# Substitutions in an antibody Fv against a mouse MSP domain

The target is the MSP domain of mouse motile sperm domain-containing protein 1: PVFVFPTELIFYADDQSTHKQVLTLYNPYEFALKFKVLCTTPNKYVVVDAAGAVKPQCCVDIVIRHRDVRSCHYGVIDKFRLQVSEQSQRKALGRKEVIATLLPSAKEQQKEEEEKRIKEHLTESVFF

The starting Fv, its chains numbered sequentially and prefixed H: and L: (target residues have no prefix), is: VH: EVTLKESGPALVKPTQTLTLTCTFSGFSLDDDDIAVGWIRQPPGKALEWLANIYWEDFKLYNPSLKNRLTISKDTSKNQVVLTMTNMDPVDTATYYCARNYDEYFDVWGQGTMVTVSS VL: DIQMTQSPSSLSASVGDRVTITCLASEDISGWLAWYQQKPGKAPKLLIYAADNLESGVPSRFSGSGSGTDYTLTISSLQPEDFATYYCQQSYSGHYTFGGGTKVEIK

Co-folded model of the target and the binder:
Amino acid sequence: PVFVFPTELIFYADDQSTHKQVLTLYNPYEFALKFKVLCTTPNKYVVVDAAGAVKPQCCVDIVIRHRDVRSCHYGVIDKFRLQVSEQSQRKALGRKEVIATLLPSAKEQQKEEEEKRIKEHLTESVFF
Amino acid sequence: EVTLKESGPALVKPTQTLTLTCTFSGFSLDDDDIAVGWIRQPPGKALEWLANIYWEDFKLYNPSLKNRLTISKDTSKNQVVLTMTNMDPVDTATYYCARNYDEYFDVWGQGTMVTVSS
Amino acid sequence: DIQMTQSPSSLSASVGDRVTITCLASEDISGWLAWYQQKPGKAPKLLIYAADNLESGVPSRFSGSGSGTDYTLTISSLQPEDFATYYCQQSYSGHYTFGGGTKVEIK
Repeated sequence: PVFVFPTELIFYADDQSTHKQVLTLYNPYEFALKFKVLCTTPNKYVVVDAAGAVKPQCCVDIVIRHRDVRSCHYGVIDKFRLQVSEQSQRKALGRKEVIATLLPSAKEQQKEEEEKRIKEHLTESVFF
Repeated sequence: EVTLKESGPALVKPTQTLTLTCTFSGFSLDDDDIAVGWIRQPPGKALEWLANIYWEDFKLYNPSLKNRLTISKDTSKNQVVLTMTNMDPVDTATYYCARNYDEYFDVWGQGTMVTVSS
Repeated sequence: DIQMTQSPSSLSASVGDRVTITCLASEDISGWLAWYQQKPGKAPKLLIYAADNLESGVPSRFSGSGSGTDYTLTISSLQPEDFATYYCQQSYSGHYTFGGGTKVEIK
């Protein structure tokens, strides 16, 4: 099995703090792993590092930066595929897909969620 | 022995859609490290990668051509199919399919020449 | 989009010469580079994968080296069957680009 977290990345056009996100790959084995990151839309993202190794029982962080936040990309689902194999072998041990989506506004998303929670609180108060 | 063979029309008119079939033997698309890819070469010019397809239907496309390309597979027939829309004379090239192993093209088909002219 | 600049575009050499071909990537590709040989009318043949690993069945006179953005294919003693066009190819993040090719001709 491949241990990577998270498996979904959401980038917001209006929140530059979301334009850099981190995947963590964990190696639970007693042997070194090698990994490779494939991306369906390489022009939209920079992956650092897109390939590398993980020492036994260690983690590595893989940085994904969104560099093309134009509105034509809103709502489009992009994919990364992590392939993991034993470092001395060409045979893969497994794979994991991570989905990535660009949305226009974190503020509007947060506002909608807050309004939903407030509405639910008001409903509960009325029934008491 | 691993082999791949391209088939499809030798002549296509401008604006038509090209459909190419790659028939392979000696391996299966059932390993995470294995894909079948398409590469083209205009006469006298460099190689240009078009698309890859992996065993679980994960697909990669050349970004400059993505809107024109569709890659699919039929594992029951050991076939991969490439469709390229809106053909233009500049798309005249030899089209190769090739096995991609660990992200390198280790076995190639013989290629098929496709001419786009009115 | 990672651009691969290959040099020289052509060269003339004699049997027994040491030949060096270079490939420059527009971004760090961390050794995800292959070298292919192509003879006229034939499909390309993989020579070197992962920058410096010799593909099975390829003569030991071929070698690859380099890191980061700079990569080199070396033929230590050119043989008659080595007159061909050579291409580099990056595969760093699954988006492949090829160099423009280097034609090696007999002097």

All structures and binding outcomes here are predictions, with no laboratory measurement behind them.

## H:W55→Y

H:W55, in CDR-H2, only grazes R81 and R95. Does tyrosine here make the complex less stable?

Yes, it is predicted to be less stable, so the starting design remains the incumbent, the best so far. H:Y55 rests against R95, but H:D33 loses its hydrogen bond to the A92 backbone and H:D102 switches its salt bridge from K34 to R90. The cost may lie in these wider shifts.

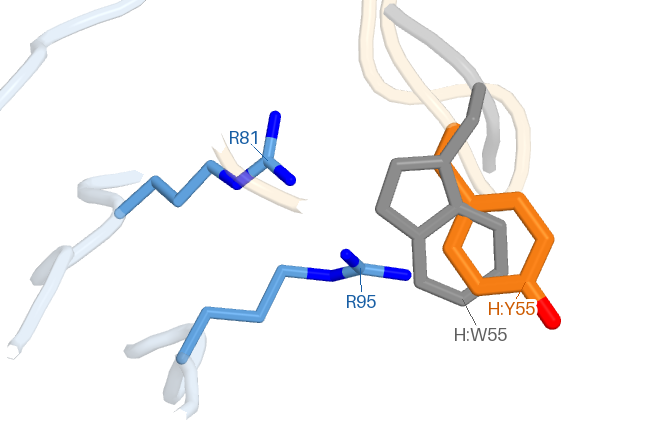
H:W55→Y beside R81 and R95, with the old side chain gray, the new one orange and target residues blue. Each close-up shows one of several predicted models, with close polar atoms joined by dashes; a bond that most other predictions lack is treated as absent in the text.

## L:S93→G

L:S93, in CDR-L3, lightly brushes V37, L38, C39 and P42. Is binding preserved, improved or reduced with glycine?

Predicted binding is greatly reduced, and the mutant has no reliable placement on the target. Glycine frees the backbone, so it may unsettle a loop that serine keeps in shape.

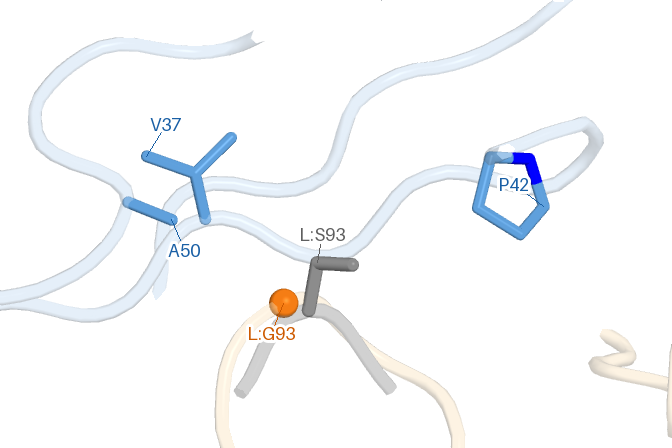
L:S93→G with V37, P42 and A50.

## H:I34→M

H:I34, in CDR-H1, makes no lasting contact with the target. Would methionine tighten or loosen the grip?

Neither, by prediction, and isoleucine stays. Methionine also makes no lasting contact. H:F58 picks up F80, while H:D33 loses A92 and H:D102 loses K34, with little apparent net effect.

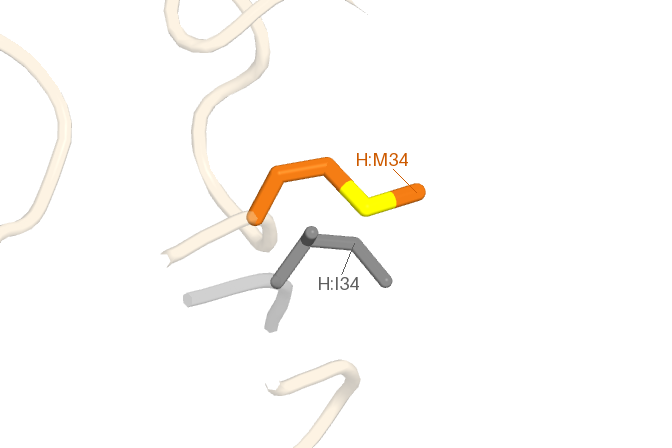
H:I34→M, with no target residue near enough to draw.

## H:W55→Q and H:E56→W

In CDR-H2, H:W55 skims R81 and R95, while H:E56 lies against R95 and forms a salt bridge with it. What do glutamine and tryptophan, respectively, do to complex formation?

They are predicted to leave it about the same, and neither is kept. Both meet R95, and H:W56 also reaches E97. H:F58 gains C39 and F80, while L:Y92 loses A50. The new packing may offset the lost bridge, though the two effects cannot be separated.

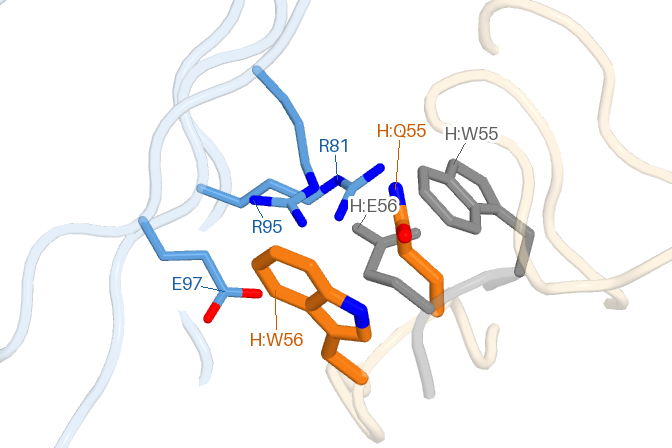
H:W55→Q and H:E56→W with R81, R95 and E97.

## H:Y101→L

H:Y101, in CDR-H3, leans on R90. Is it true that a leucine mutant binds about as well as the incumbent?

No, it is predicted to bind worse. Leucine still touches R90, while L:H95 loses P42. A flat aromatic ring probably suits arginine's guanidinium group better than a branched aliphatic chain does.

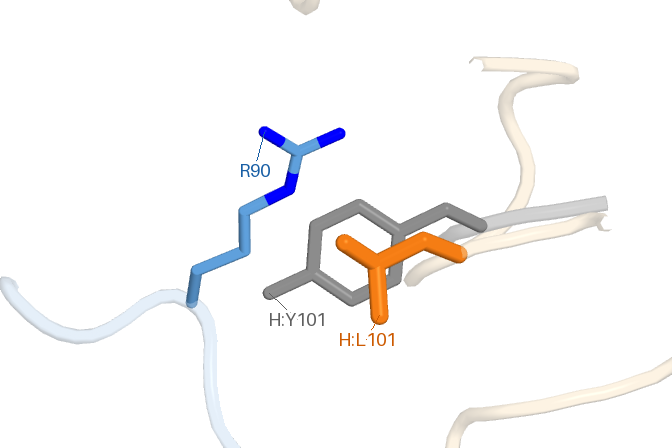
H:Y101→L beside R90.

## H:E56→R and H:F58→L

H:E56 pairs with R95, and its CDR-H2 neighbor H:F58 sits against L38, T40 and R81. Do arginine at the first position and leucine at the second destabilize the association?

Yes, the predicted loss is large, and no dependable binding geometry emerges. Arginine could repel R95, and leucine could leave a packing gap, but this pair alone cannot apportion the blame.

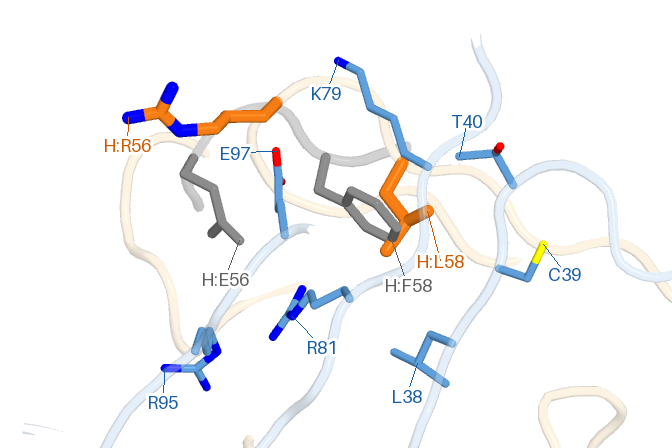
H:E56→R and H:F58→L with L38, T40, R81, R95 and nearby target residues.

## H:E56→D

Aspartate keeps the charge that H:E56 offers R95, on a chain one methylene shorter. Is binding preserved, improved or reduced?

It is predicted to improve, and H:D56 joins the incumbent. The salt bridge moves from R95 to R81. The shorter acid seems to fit that arginine well enough to outweigh both the nearby negative charge of E97 and the loss of the bridge between H:D102 and K34.

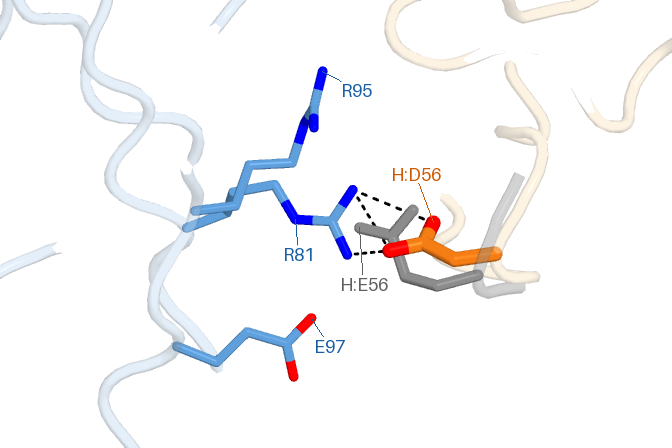
H:E56→D with R81, R95 and E97.

## H:D56→Y and L:H95→L

H:D56 now bridges to R81, and L:H95, in CDR-L3, rests on P42. Would tyrosine and leucine, respectively, tighten or loosen the grip?

They loosen the modelled grip severely, leaving the Fv's position uncertain. Losing the salt bridge is a plausible cause, though either substitution could contribute.

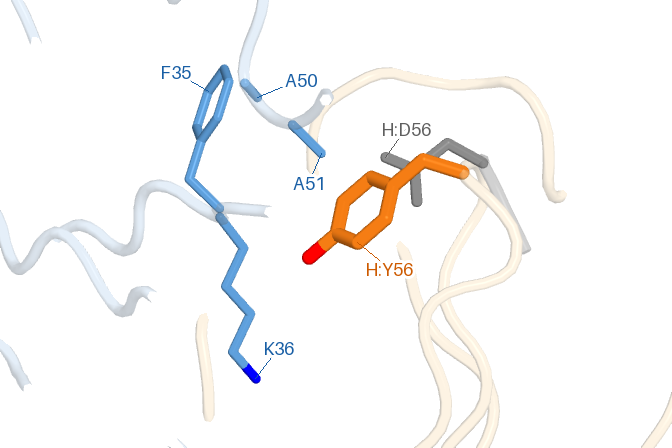
H:D56→Y in the double mutant, with the old binder overlaid on the new pose and F35, K36, A50 and A51 drawn.

## H:D56→Y

Here tyrosine replaces the acid facing R81 while L:H95 stays. What happens to complex formation?

It is predicted to be strongly disfavored, again without a trustworthy pose. This substitution is therefore enough for a large loss, perhaps because a bulky neutral ring cannot replace the charge pair. The effect of L:H95→L remains unknown.

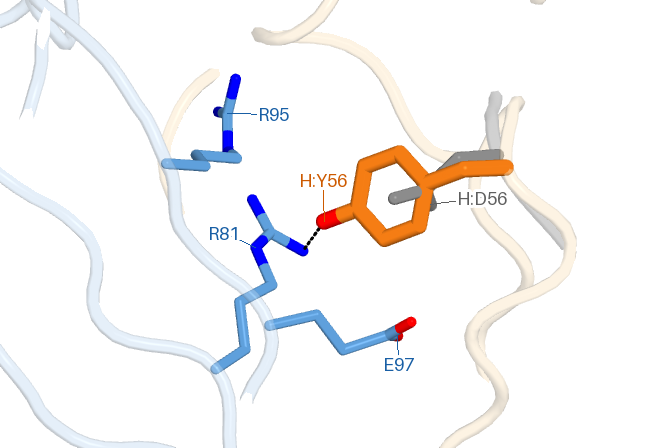
H:D56→Y with R81, R95 and E97, the old binder overlaid on the new pose.

## H:F58→L

The ring of H:F58 spans L38, T40 and R81. Is it true that leucine alone leaves binding about equal to the incumbent's?

No, computed binding is far worse, and the mutant finds no convincing pose. Being hydrophobic is apparently not enough, and this patch probably needs the broad, flat face of phenylalanine.

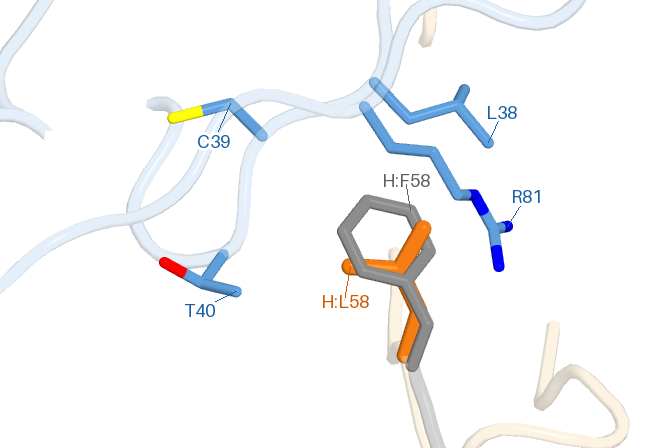
H:F58→L with L38, C39, T40 and R81, the old binder overlaid on the new pose.

## H:D56→W

H:D56 pairs with R81, close to E97. Does tryptophan here make the association less stable?

Yes, much less stable in the prediction, with no reliable contacts to inspect. Loss of the bridge may matter, but bulk is not always excluded: tryptophan alongside H:Q55 roughly matched the starting design. Its effect may depend on that neighbor, which here is another tryptophan.

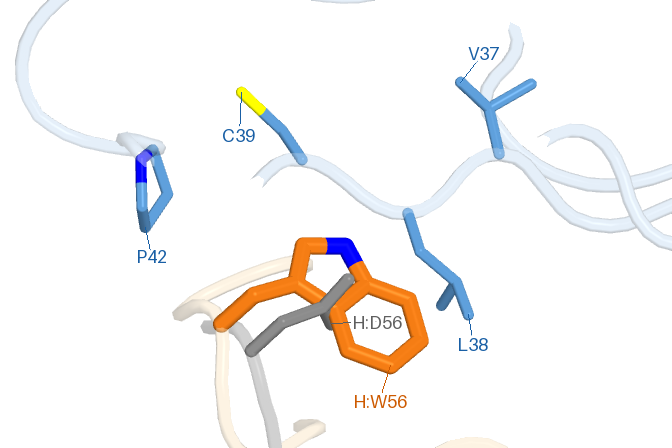
H:D56→W with V37, L38, C39 and P42, the old binder overlaid on the new pose.

## H:K59→N and H:Y101→D

H:K59, in CDR-H2, just reaches T40, while H:Y101 lies against R90. Is binding preserved, improved or reduced with asparagine and aspartate, respectively?

Predicted binding is sharply reduced, and the pose is unresolved. An acid near R90 evidently guarantees nothing. Losing the ring may hurt, as the leucine mutant suggests, but H:K59→N could share responsibility.

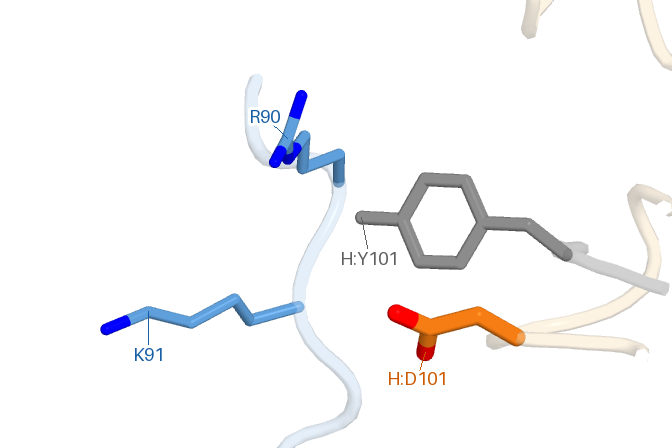
H:Y101→D in the double mutant, with R90 and K91.

## H:D32→E

In the incumbent, H:D32 of CDR-H1 forms a salt bridge with K91. Would the longer glutamate tighten or loosen the grip?

It is predicted to tighten it slightly, and is carried forward. H:E32 engages R95 through a salt bridge and a backbone hydrogen bond, while H:E103 slips off L38. The extra reach probably allows a somewhat better pairing.

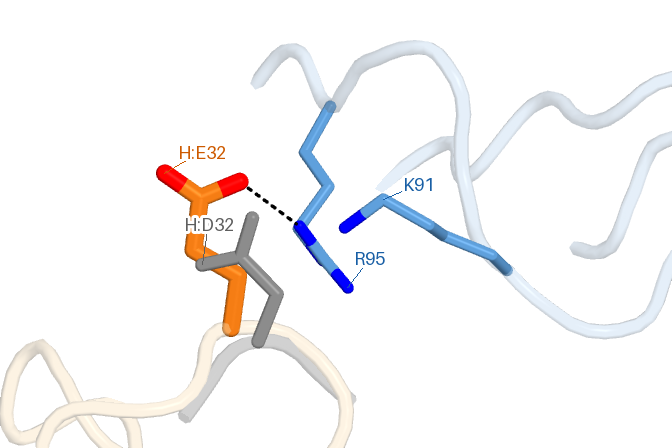
H:D32→E with K91 and R95.

## L:H95→P

L:H95 sits against P42. How does proline at this CDR-L3 position affect complex formation?

Formation is predicted to be favored, and L:P95 enters the incumbent. Proline only grazes P42, but H:Y54 and H:L60 both gain contact with L38, while H:E103 loses K36. The benefit may be indirect, with a stiffer loop helping the heavy chain to seat.

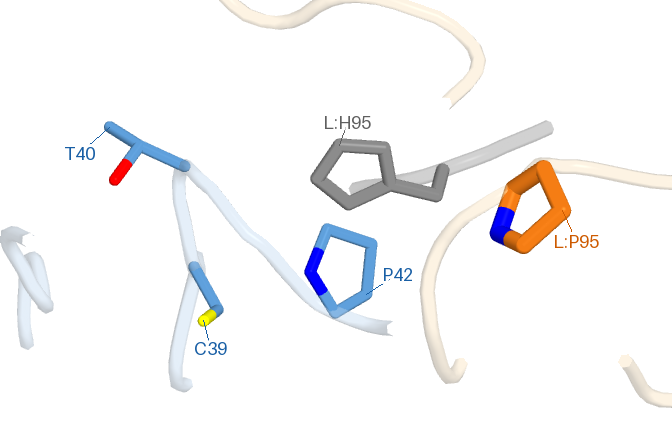
L:H95→P with C39, T40 and P42.

## H:E32→D

H:E32 holds R95 by a salt bridge and a backbone hydrogen bond. With L:P95 in place, is it true that aspartate serves about equally well?

No, the reversion is predicted to bind worse. Aspartate returns to K91, and packing is lost between H:D33 and K91 and between H:Y54 and L38. The longer acid is thus preferred in both backgrounds, probably because it reaches R95.

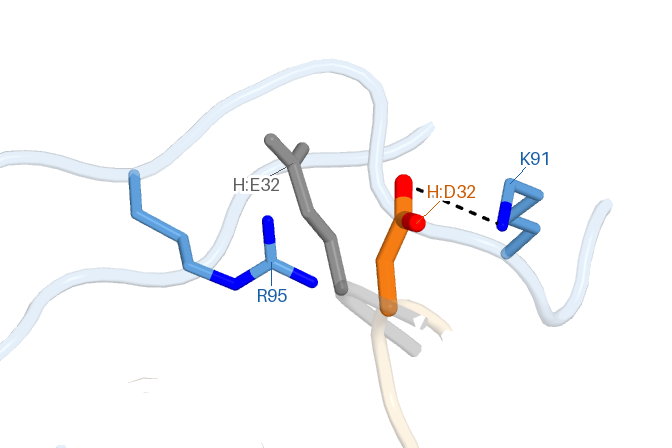
H:E32→D with K91 and R95.

## H:L60→F

H:L60, in CDR-H2, nestles against L38 and T40. Does phenylalanine destabilize the complex?

Yes, computed stability falls steeply, and the Fv cannot be placed with confidence. The larger, rigid ring may crowd a patch already shared with H:F58.

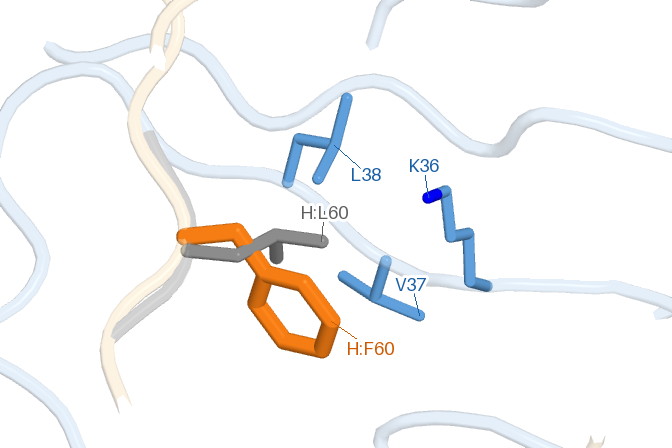
H:L60→F with K36, V37 and L38, the old binder overlaid on the new pose.

## L:W32→P and L:D52→S

L:W32, in CDR-L1, covers K36 and A51, while L:D52, in CDR-L2, has no persistent target contact. Is binding preserved, improved or reduced with proline and serine, respectively?

Predicted binding improves, and both are kept. L:P32 retains only A51, and L:S52 stays off the target. Elsewhere, H:E103 gains a hydrogen bond to Q83 and L:Y92 reaches D49. Less bulk may let neighbors settle, or removing a charge may help, so neither substitution can take the credit alone.

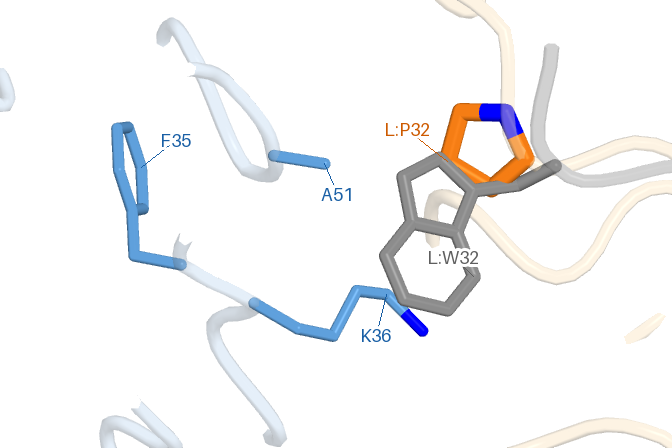
L:W32→P in the double mutant, with F35, K36 and A51.

## L:Y92→S

L:Y92, in CDR-L3, lies along D49, A50 and A51 and hydrogen-bonds to the A50 backbone. Would serine tighten or loosen the grip?

It is expected to loosen it, so tyrosine stays. Serine scarcely reaches A50, and H:E103 loses its bond to Q83. L:S30 gains packing and a hydrogen bond at A51, apparently too little to replace the ring.

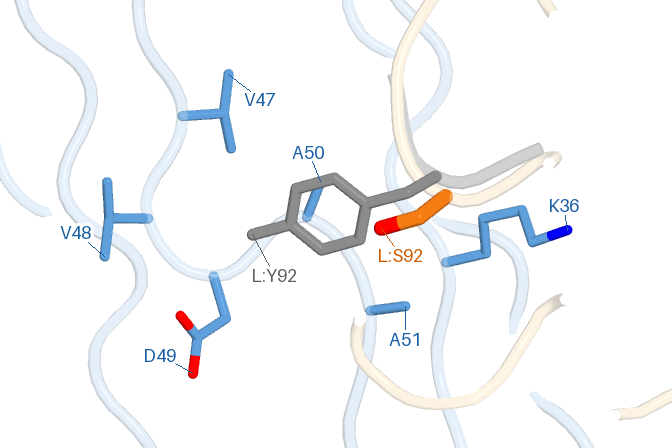
L:Y92→S with K36 and the stretch from V47 to A51.

## H:E103→Y

H:E103, in CDR-H3, touches L38 and hydrogen-bonds to Q83. What does tyrosine do to complex formation?

It is predicted to disfavor it, and glutamate stays. Tyrosine keeps both interactions and adds packing against K36 and Q83. However, H:Y54 leaves L38, H:D33 stops packing against K91, and H:Y101 loses a backbone hydrogen bond to R90. The ring may win its contacts at its neighbors' expense.

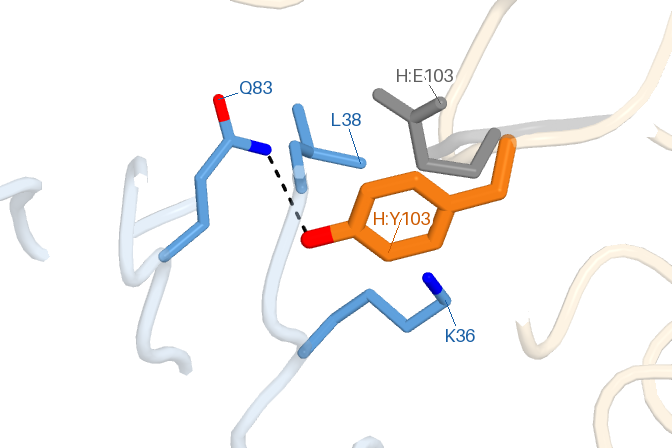
H:E103→Y with K36, L38 and Q83.

## H:D32→E, H:E56→D, L:W32→P, L:D52→S and L:H95→P together

The best design overall carries these five substitutions, has a confidently modelled interface and is predicted to bind far better than the start: VH: EVTLKESGPALVKPTQTLTLTCTFSGFSLDDEDIAVGWIRQPPGKALEWLANIYWDDFKLYNPSLKNRLTISKDTSKNQVVLTMTNMDPVDTATYYCARNYDEYFDVWGQGTMVTVSS VL: DIQMTQSPSSLSASVGDRVTITCLASEDISGPLAWYQQKPGKAPKLLIYAASNLESGVPSRFSGSGSGTDYTLTISSLQPEDFATYYCQQSYSGPYTFGGGTKVEIK

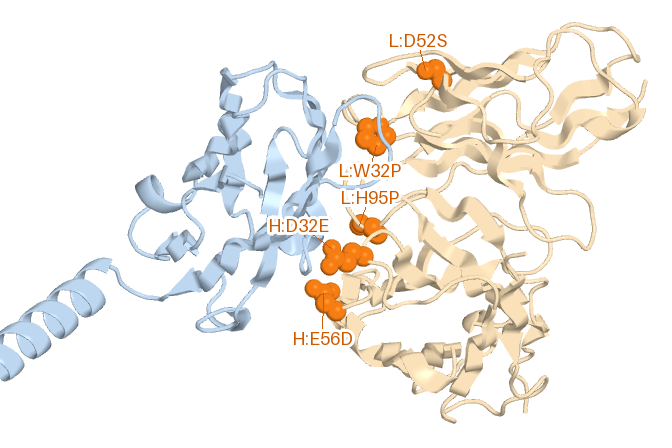
The whole final complex, with the target pale blue, the binder pale orange and side chains that differ from the start as orange spheres.

The predictions favor acids of the proper length against the target's basic residues: glutamate at H:32 for R95 and aspartate at H:56 for R81. Around L38 and T40 they favor a close hydrophobic fit, with phenylalanine at H:58 and leucine at H:60. Tyrosine is preferred at H:101, against R90, and at L:92, along D49 to A51.

In the light-chain loops, the predictions favor serine at L:93, proline at L:95, and L:P32 together with L:S52. They argue against glycine at L:93, against trimming the aromatic side chains at H:58, H:101 and L:92, and against simply adding a ring at H:56, H:60 or H:103.